How does a small helical protein cover a hydrophobic patch when charges of both signs lie beside it? This site offers methionine, isoleucine, valine and leucine side chains that favor burial, alongside glutamates and lysines that need water or a polar partner. It belongs to a TrkA family potassium uptake protein from Bacillota.

Target sequence: MKKQQYIVFGLNRFGTSVARTLAAAGNEVVAVDQDADRVAQIADDVSYAVQVDVADEDAMSGLGMEHMDGAVIAVASNMEASIVIAMKCKEYNIPQIIATGKNEVHGKVLKKLGVTRVVFPEVEMGARVGKYLTARDFSDWINLSNDYSMVEMAIPSAWVGKTLRELDLRNKYGMNIAGIRINNHMNLQFSPDEKLQKDMQMYVIGKDKDLQHFNG

Starting minibinder, 65 residues: DPLYDFYFELLLKSLVQIDEGGDPKESEKKYQQLLDNIEDFAKGNKQIERLVRNFRRAYKVFVKQ

Folding the sequences together gives this model.
């Protein structure tokens, strides 16, 4: 796996999680916050943890931004700082710039300033939780595209003892089996002639509309 | 500071109107006028003066896109 270089501005829960995840994957990470305690708490988990007032444009010149493959701007609580950082990231020609947005208007400005993707973590996770709570028979939901998703589901009691061939899930429900998990073991080549068991979890790919219409 | 928050929201919305409004030249004129008015009304307020400087810089980047 190719090692890349990232800078993360803002070490709130979102920024800290991003920085640790990038570092755990073997990348070089520069983590930046003005709060010395936040910097100290992450210092052992990343390549460099630096205390910088991001509202101070001159302070950013020593961070090696010209070498970064990506930047994460996680300071939506300070919308002005996020705008300043976005402009600097664009000035340094950072090819991947991801920022958290405070609201829709702030996000539109960030996007126009050169941010490649604006995210709204609380809104996005809230929508995921809401879908989980209202989804009948699914234990997880992962968007794959605008109209396709992958879901995890338990085997409905009516399907126990039947085979995938007998159930014909693709034609009846638009559900394409991606794999079956038994305990912690994933079987991507589950035979359509083997009987489904109660302790299995199915991973299913399908159109959002077909998955949402599923009644078990 | 409520005054800072008020001006920030006005500037942010006005900047977006340059891109989304029906007449970009009209929207740019309104944005520049808003900046000038805020600068005059808030003279001596360092926080708001910084805000104005940053939005003048943002405008330059915004219109080049």

All structures and changes in binding described here are computed predictions, not measurements.

At the start, binder helix 1 lays F8, L12 and L15 across the target's M79, E80, H106 and V109, while its D19 and E20 pair with target K112 and K108. Helix 3 reaches target E57, V84, M87, K112 and L113. Binder Y4, R50 and N54 all make polar contacts with target E80. Each mutant is built on, and compared with, the best design so far, called the parent sequence.

The first mutant, L12→K with K13→M in helix 1, is expected to reduce affinity sharply. L12 originally rests against target H106 and V109, while K13 only grazes target V105. The mutant cannot be placed reliably on the target. Forcing a charge against a nonpolar surface is a plausible cause, although the two edits are not separated.

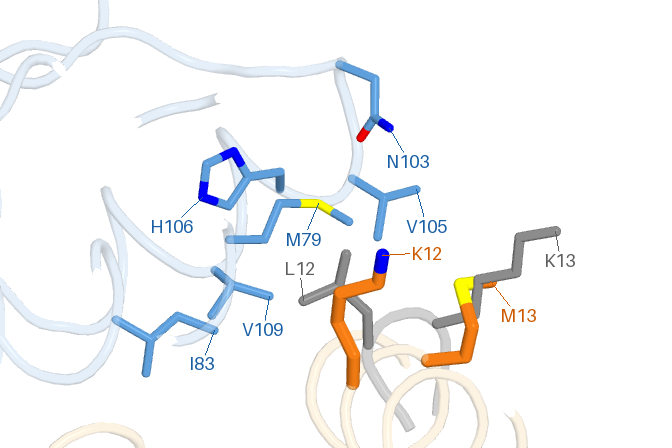
L12→K and K13→M near target V105, H106 and V109, with old side chains gray, new ones orange and target residues blue. Only one of the repeated predictions is pictured each time, with dashes for its possible hydrogen bonds; some don't hold up in repeat predictions, and the text doesn't count them.

Combining L12→E with A58→G in helix 3 is predicted to be deleterious. The glutamate still meets target H106 and V109 and adds a hydrogen bond to the histidine, but binder L15 and E20 lose target V109 and K108, respectively. Glycine gives up alanine's faint touch on target I83. Partly burying a carboxylate, or loosening a helix with glycine, may outweigh the new bond.

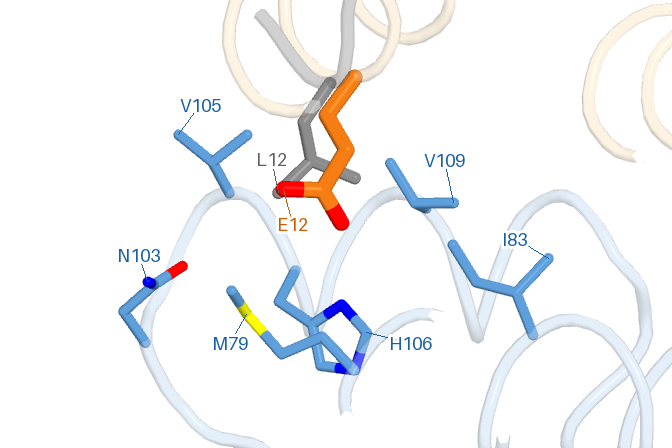
L12→E beside target M79, H106 and V109.

For R57→K with F62→D, both in helix 3, the prediction is neutral. Lysine keeps arginine's salt bridge to target E57, and aspartate adds one to target K112, which the phenylalanine simply leaned on. Elsewhere, binder L15 gains a contact while L12, E20 and Q65 lose packing, so the changes may cancel. The parent sequence stays.

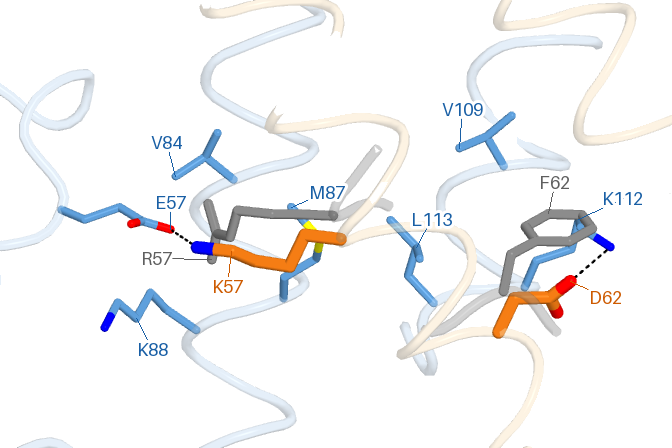
R57→K and F62→D with target E57, M87 and K112.

R57→F is predicted to be strongly deleterious. Arginine both pairs with target E57 and lies along target M87. A phenyl ring might suit the methionine but offers the glutamate no charge, which may be why no dependable binding arrangement emerges.

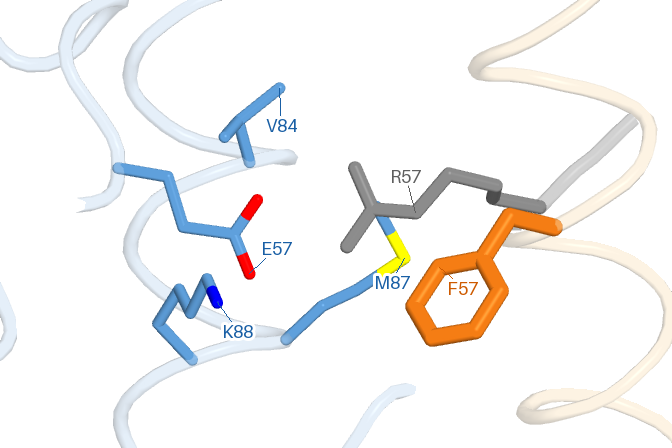
R57→F near target E57, V84 and M87.

With R57→P, affinity is expected to fall steeply, and the binder's placement is again uncertain. Proline cannot form the bridge to target E57, and because it lacks a backbone amide hydrogen, it probably disturbs helix 3 too.

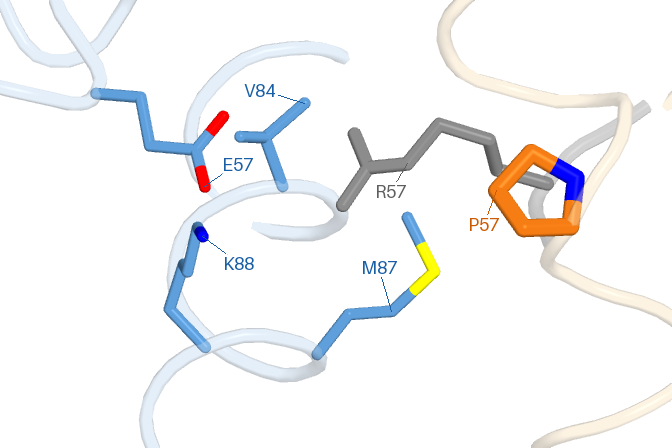
R57→P near target E57, M87 and K88.

The edit F62→Y is expected to enhance affinity. Phenylalanine contacts only target K112, whereas tyrosine also reaches target V109 and L113. A ring with a polar tip seems well suited to this boundary between hydrophobic and charged residues, though no new hydrogen bond appears. Y62 enters the parent sequence.

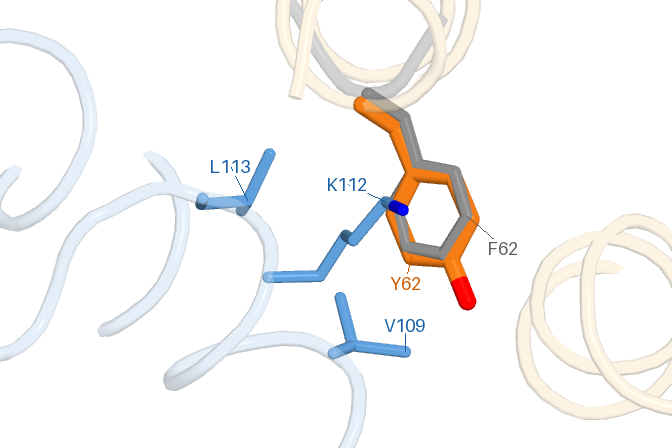
F62→Y with target V109, K112 and L113.

On this background, R57→K alone is predicted to be neutral and is not adopted. Lysine reproduces both the salt bridge to target E57 and the contact with target M87. What seems to matter is a positive charge on a long, flexible stem, which either residue supplies.

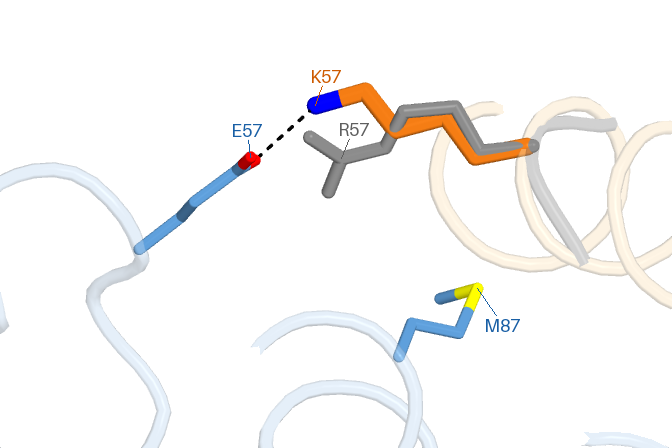
R57→K beside target E57 and M87.

V16→Y in helix 1, together with Q65→Y at the C-terminus, is expected to reduce affinity. Y16 keeps valine's contact with target K108 and adds target V105. Y65 trades packing against target K112 for a backbone hydrogen bond to it, and leans on target K90. However, binder L15 leaves target V109, and binder E20 loses its bridge to K108. One or both bulky rings may be displacing useful neighbors.

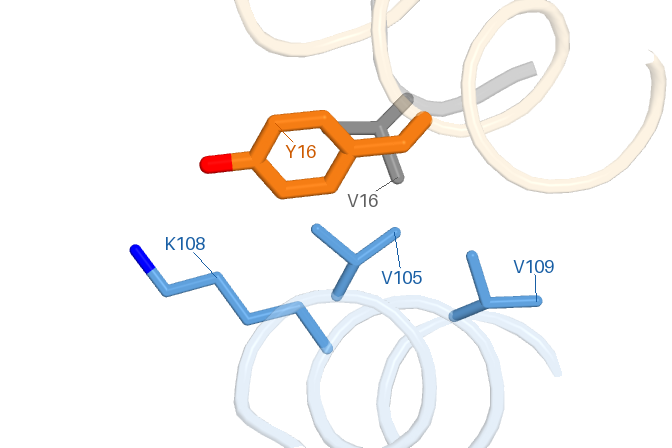
V16→Y near target V105, K108 and V109.

Pairing R57→K with Y59→F in helix 3 is predicted to be beneficial, and both edits are carried forward. K57 retains the bridge to target E57, while neither ring at position 59 makes a lasting target contact. Binder F55 gains target I83, although E20 loses its salt bridge and Y62 loses target L113. Since R57→K alone is neutral on the same parent sequence, the gain appears to need Y59→F. Removing the hydroxyl may adjust the binder's internal packing, but the contacts do not settle this.

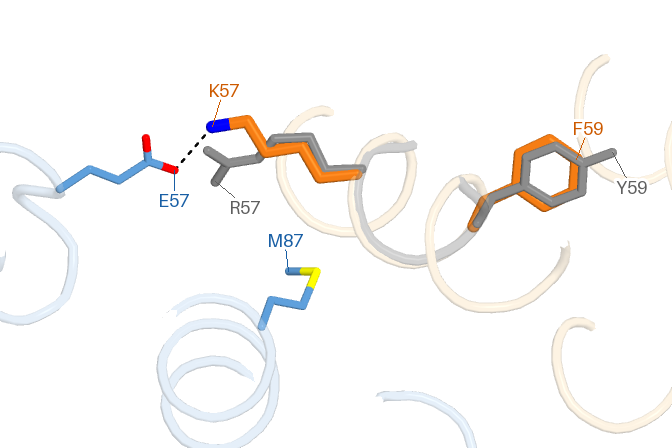
R57→K and Y59→F, with target E57 and M87.

A mutant carrying F8→T in helix 1 and V61→E in helix 3 is expected to enhance affinity, and it becomes the parent sequence. F8 spans target M79 and E80; threonine touches only M79, and binder L12 shifts from target V105 to M79. Position 61 moves from target L113 to M87. Removing a large ring beside the charged E80 may allow a better fit, but this mutant alone cannot assign the credit.

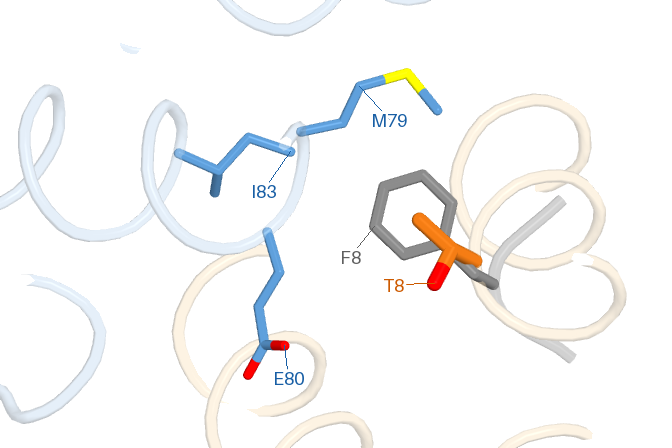
F8→T beside target M79, E80 and I83.

E61→V with Q65→N is expected to leave affinity about the same, so neither is kept. Valine holds target M87, as glutamate does, and adds target L113. Asparagine stays against target K112 and hydrogen bonds to its backbone. Unless these edits offset each other, position 61 does not need a charge.

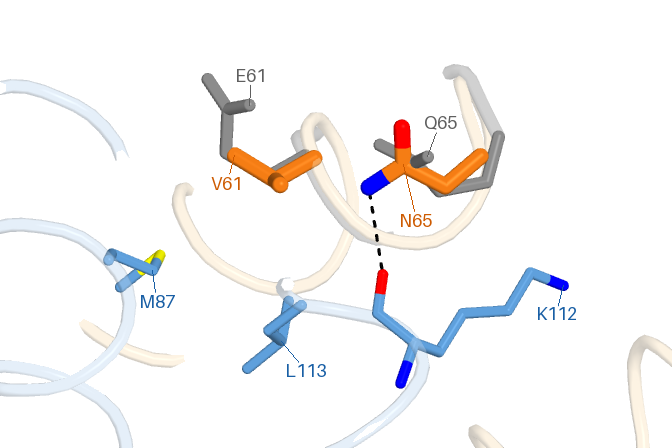
E61→V and Q65→N with target M87, K112 and L113.

S14→G in helix 1 and A42→Q in helix 2 are together predicted to be neutral. Neither position engages the target consistently, before or after. Binder E20 regains its salt bridge to target K108 without evident benefit, suggesting that this pair contributes little. The parent sequence is unchanged.

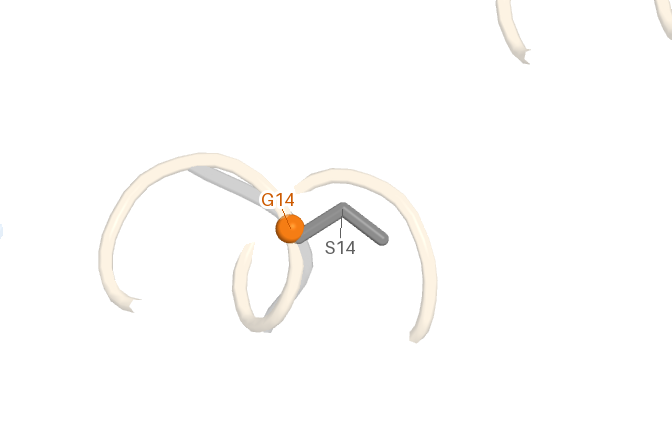
S14→G, with no target residue near enough to be drawn.

Making T8→F and V16→I in helix 1 is predicted to be deleterious. The ring again covers target E80 as well as M79, and binder L12 moves back from target M79 to V105. Isoleucine adds target V109 to valine's contact with K108. The reversal at L12 supports a preference for the smaller residue at position 8, though crowding at position 16 could also contribute.

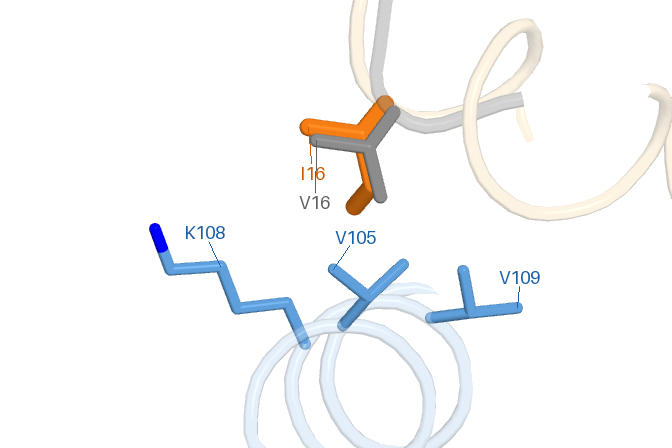
V16→I near target V105, K108 and V109.

By itself, Q65→N is expected to have little effect on affinity and is not retained. The shorter amide keeps its contact with target K112 and adds a hydrogen bond to that residue's backbone, perhaps merely replacing one to water. This also implies that E61→V is neutral in the earlier pair, pointing to F8→T as the likelier source of the gain it shares with V61→E.

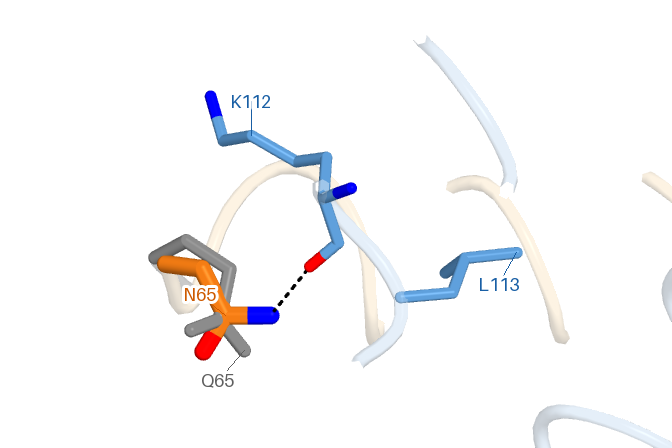
Q65→N beside target K112 and L113.

The helix 3 edits F55→A and K57→F are expected to reduce affinity. Alanine cannot reach target I83 as F55 does, and F57 forfeits the bridge to target E57 while only brushing target M87. Either loss could matter, and the second agrees with the other mutants lacking a positive charge at binder position 57.

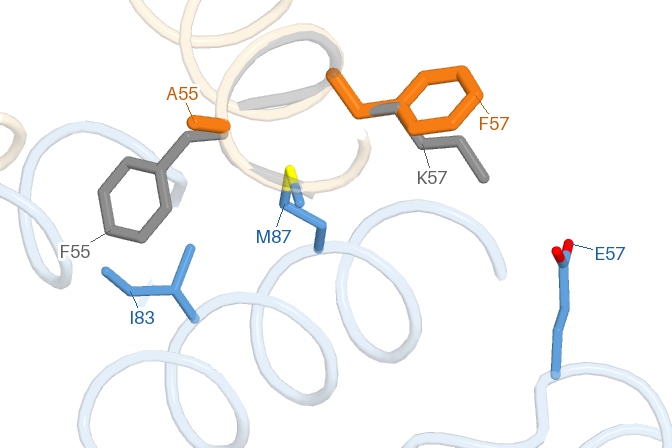
F55→A and K57→F with target E57, I83 and M87.

F55→M with Q65→N is predicted to be neutral, leaving the parent sequence in place. Methionine only skims target I83, binder L12 loses target V109, and N65 again bonds to the backbone of target K112. Since Q65→N is neutral alone, position 55 apparently tolerates a flexible hydrophobic side chain in place of the ring.

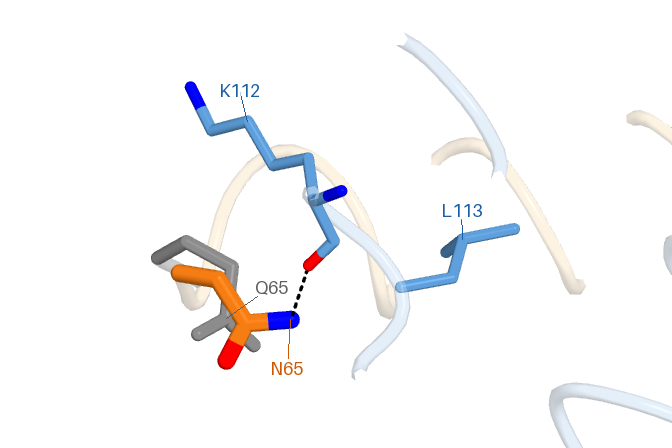
Q65→N near target K112 and L113.

The best design overall carries F8→T, R57→K, Y59→F, V61→E and F62→Y. Together these are expected to enhance affinity greatly over the start, and the interface is modelled with confidence.

Final sequence: DPLYDFYTELLLKSLVQIDEGGDPKESEKKYQQLLDNIEDFAKGNKQIERLVRNFRKAFKEYVKQ

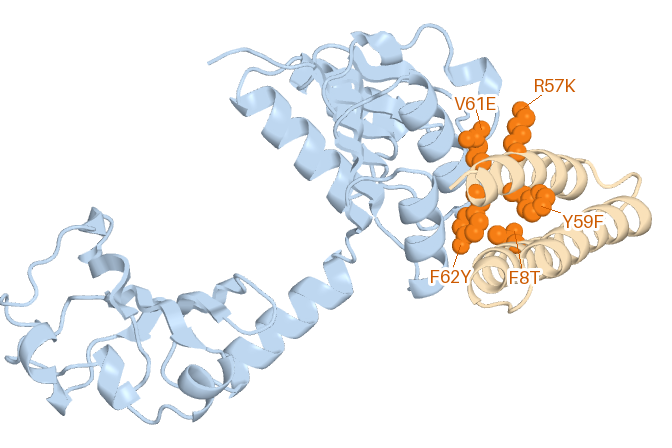
The final complex, with the target pale blue, the binder pale orange and side chains that differ from the start as orange spheres.

For this target, the predictions favor a hydrophobic center bordered by matched charges. Binder L12 covers target M79, I83, H106 and V109, supported by binder L15, A58 and a phenylalanine or methionine at 55. Position 57 calls for lysine or arginine to meet target E57, and tyrosine is favored over phenylalanine at 62, beside target V109 and K112. Threonine at 8 and phenylalanine at 59 are favored on less direct evidence. Binder Y4, R50 and N54 around target E80, and D19 against target K112, appear in both the starting and final interfaces, but their importance is untested. Position 61 accepts valine or glutamate, and 65 accepts either amide.

The predictions argue against phenylalanine or proline at binder position 57. On the evidence of paired edits, they also discourage a charge at 12, extra bulk at 8 or 16, and alanine at 55. An added hydrogen bond or salt bridge does not by itself promise higher predicted affinity, especially when neighboring residues lose their packing.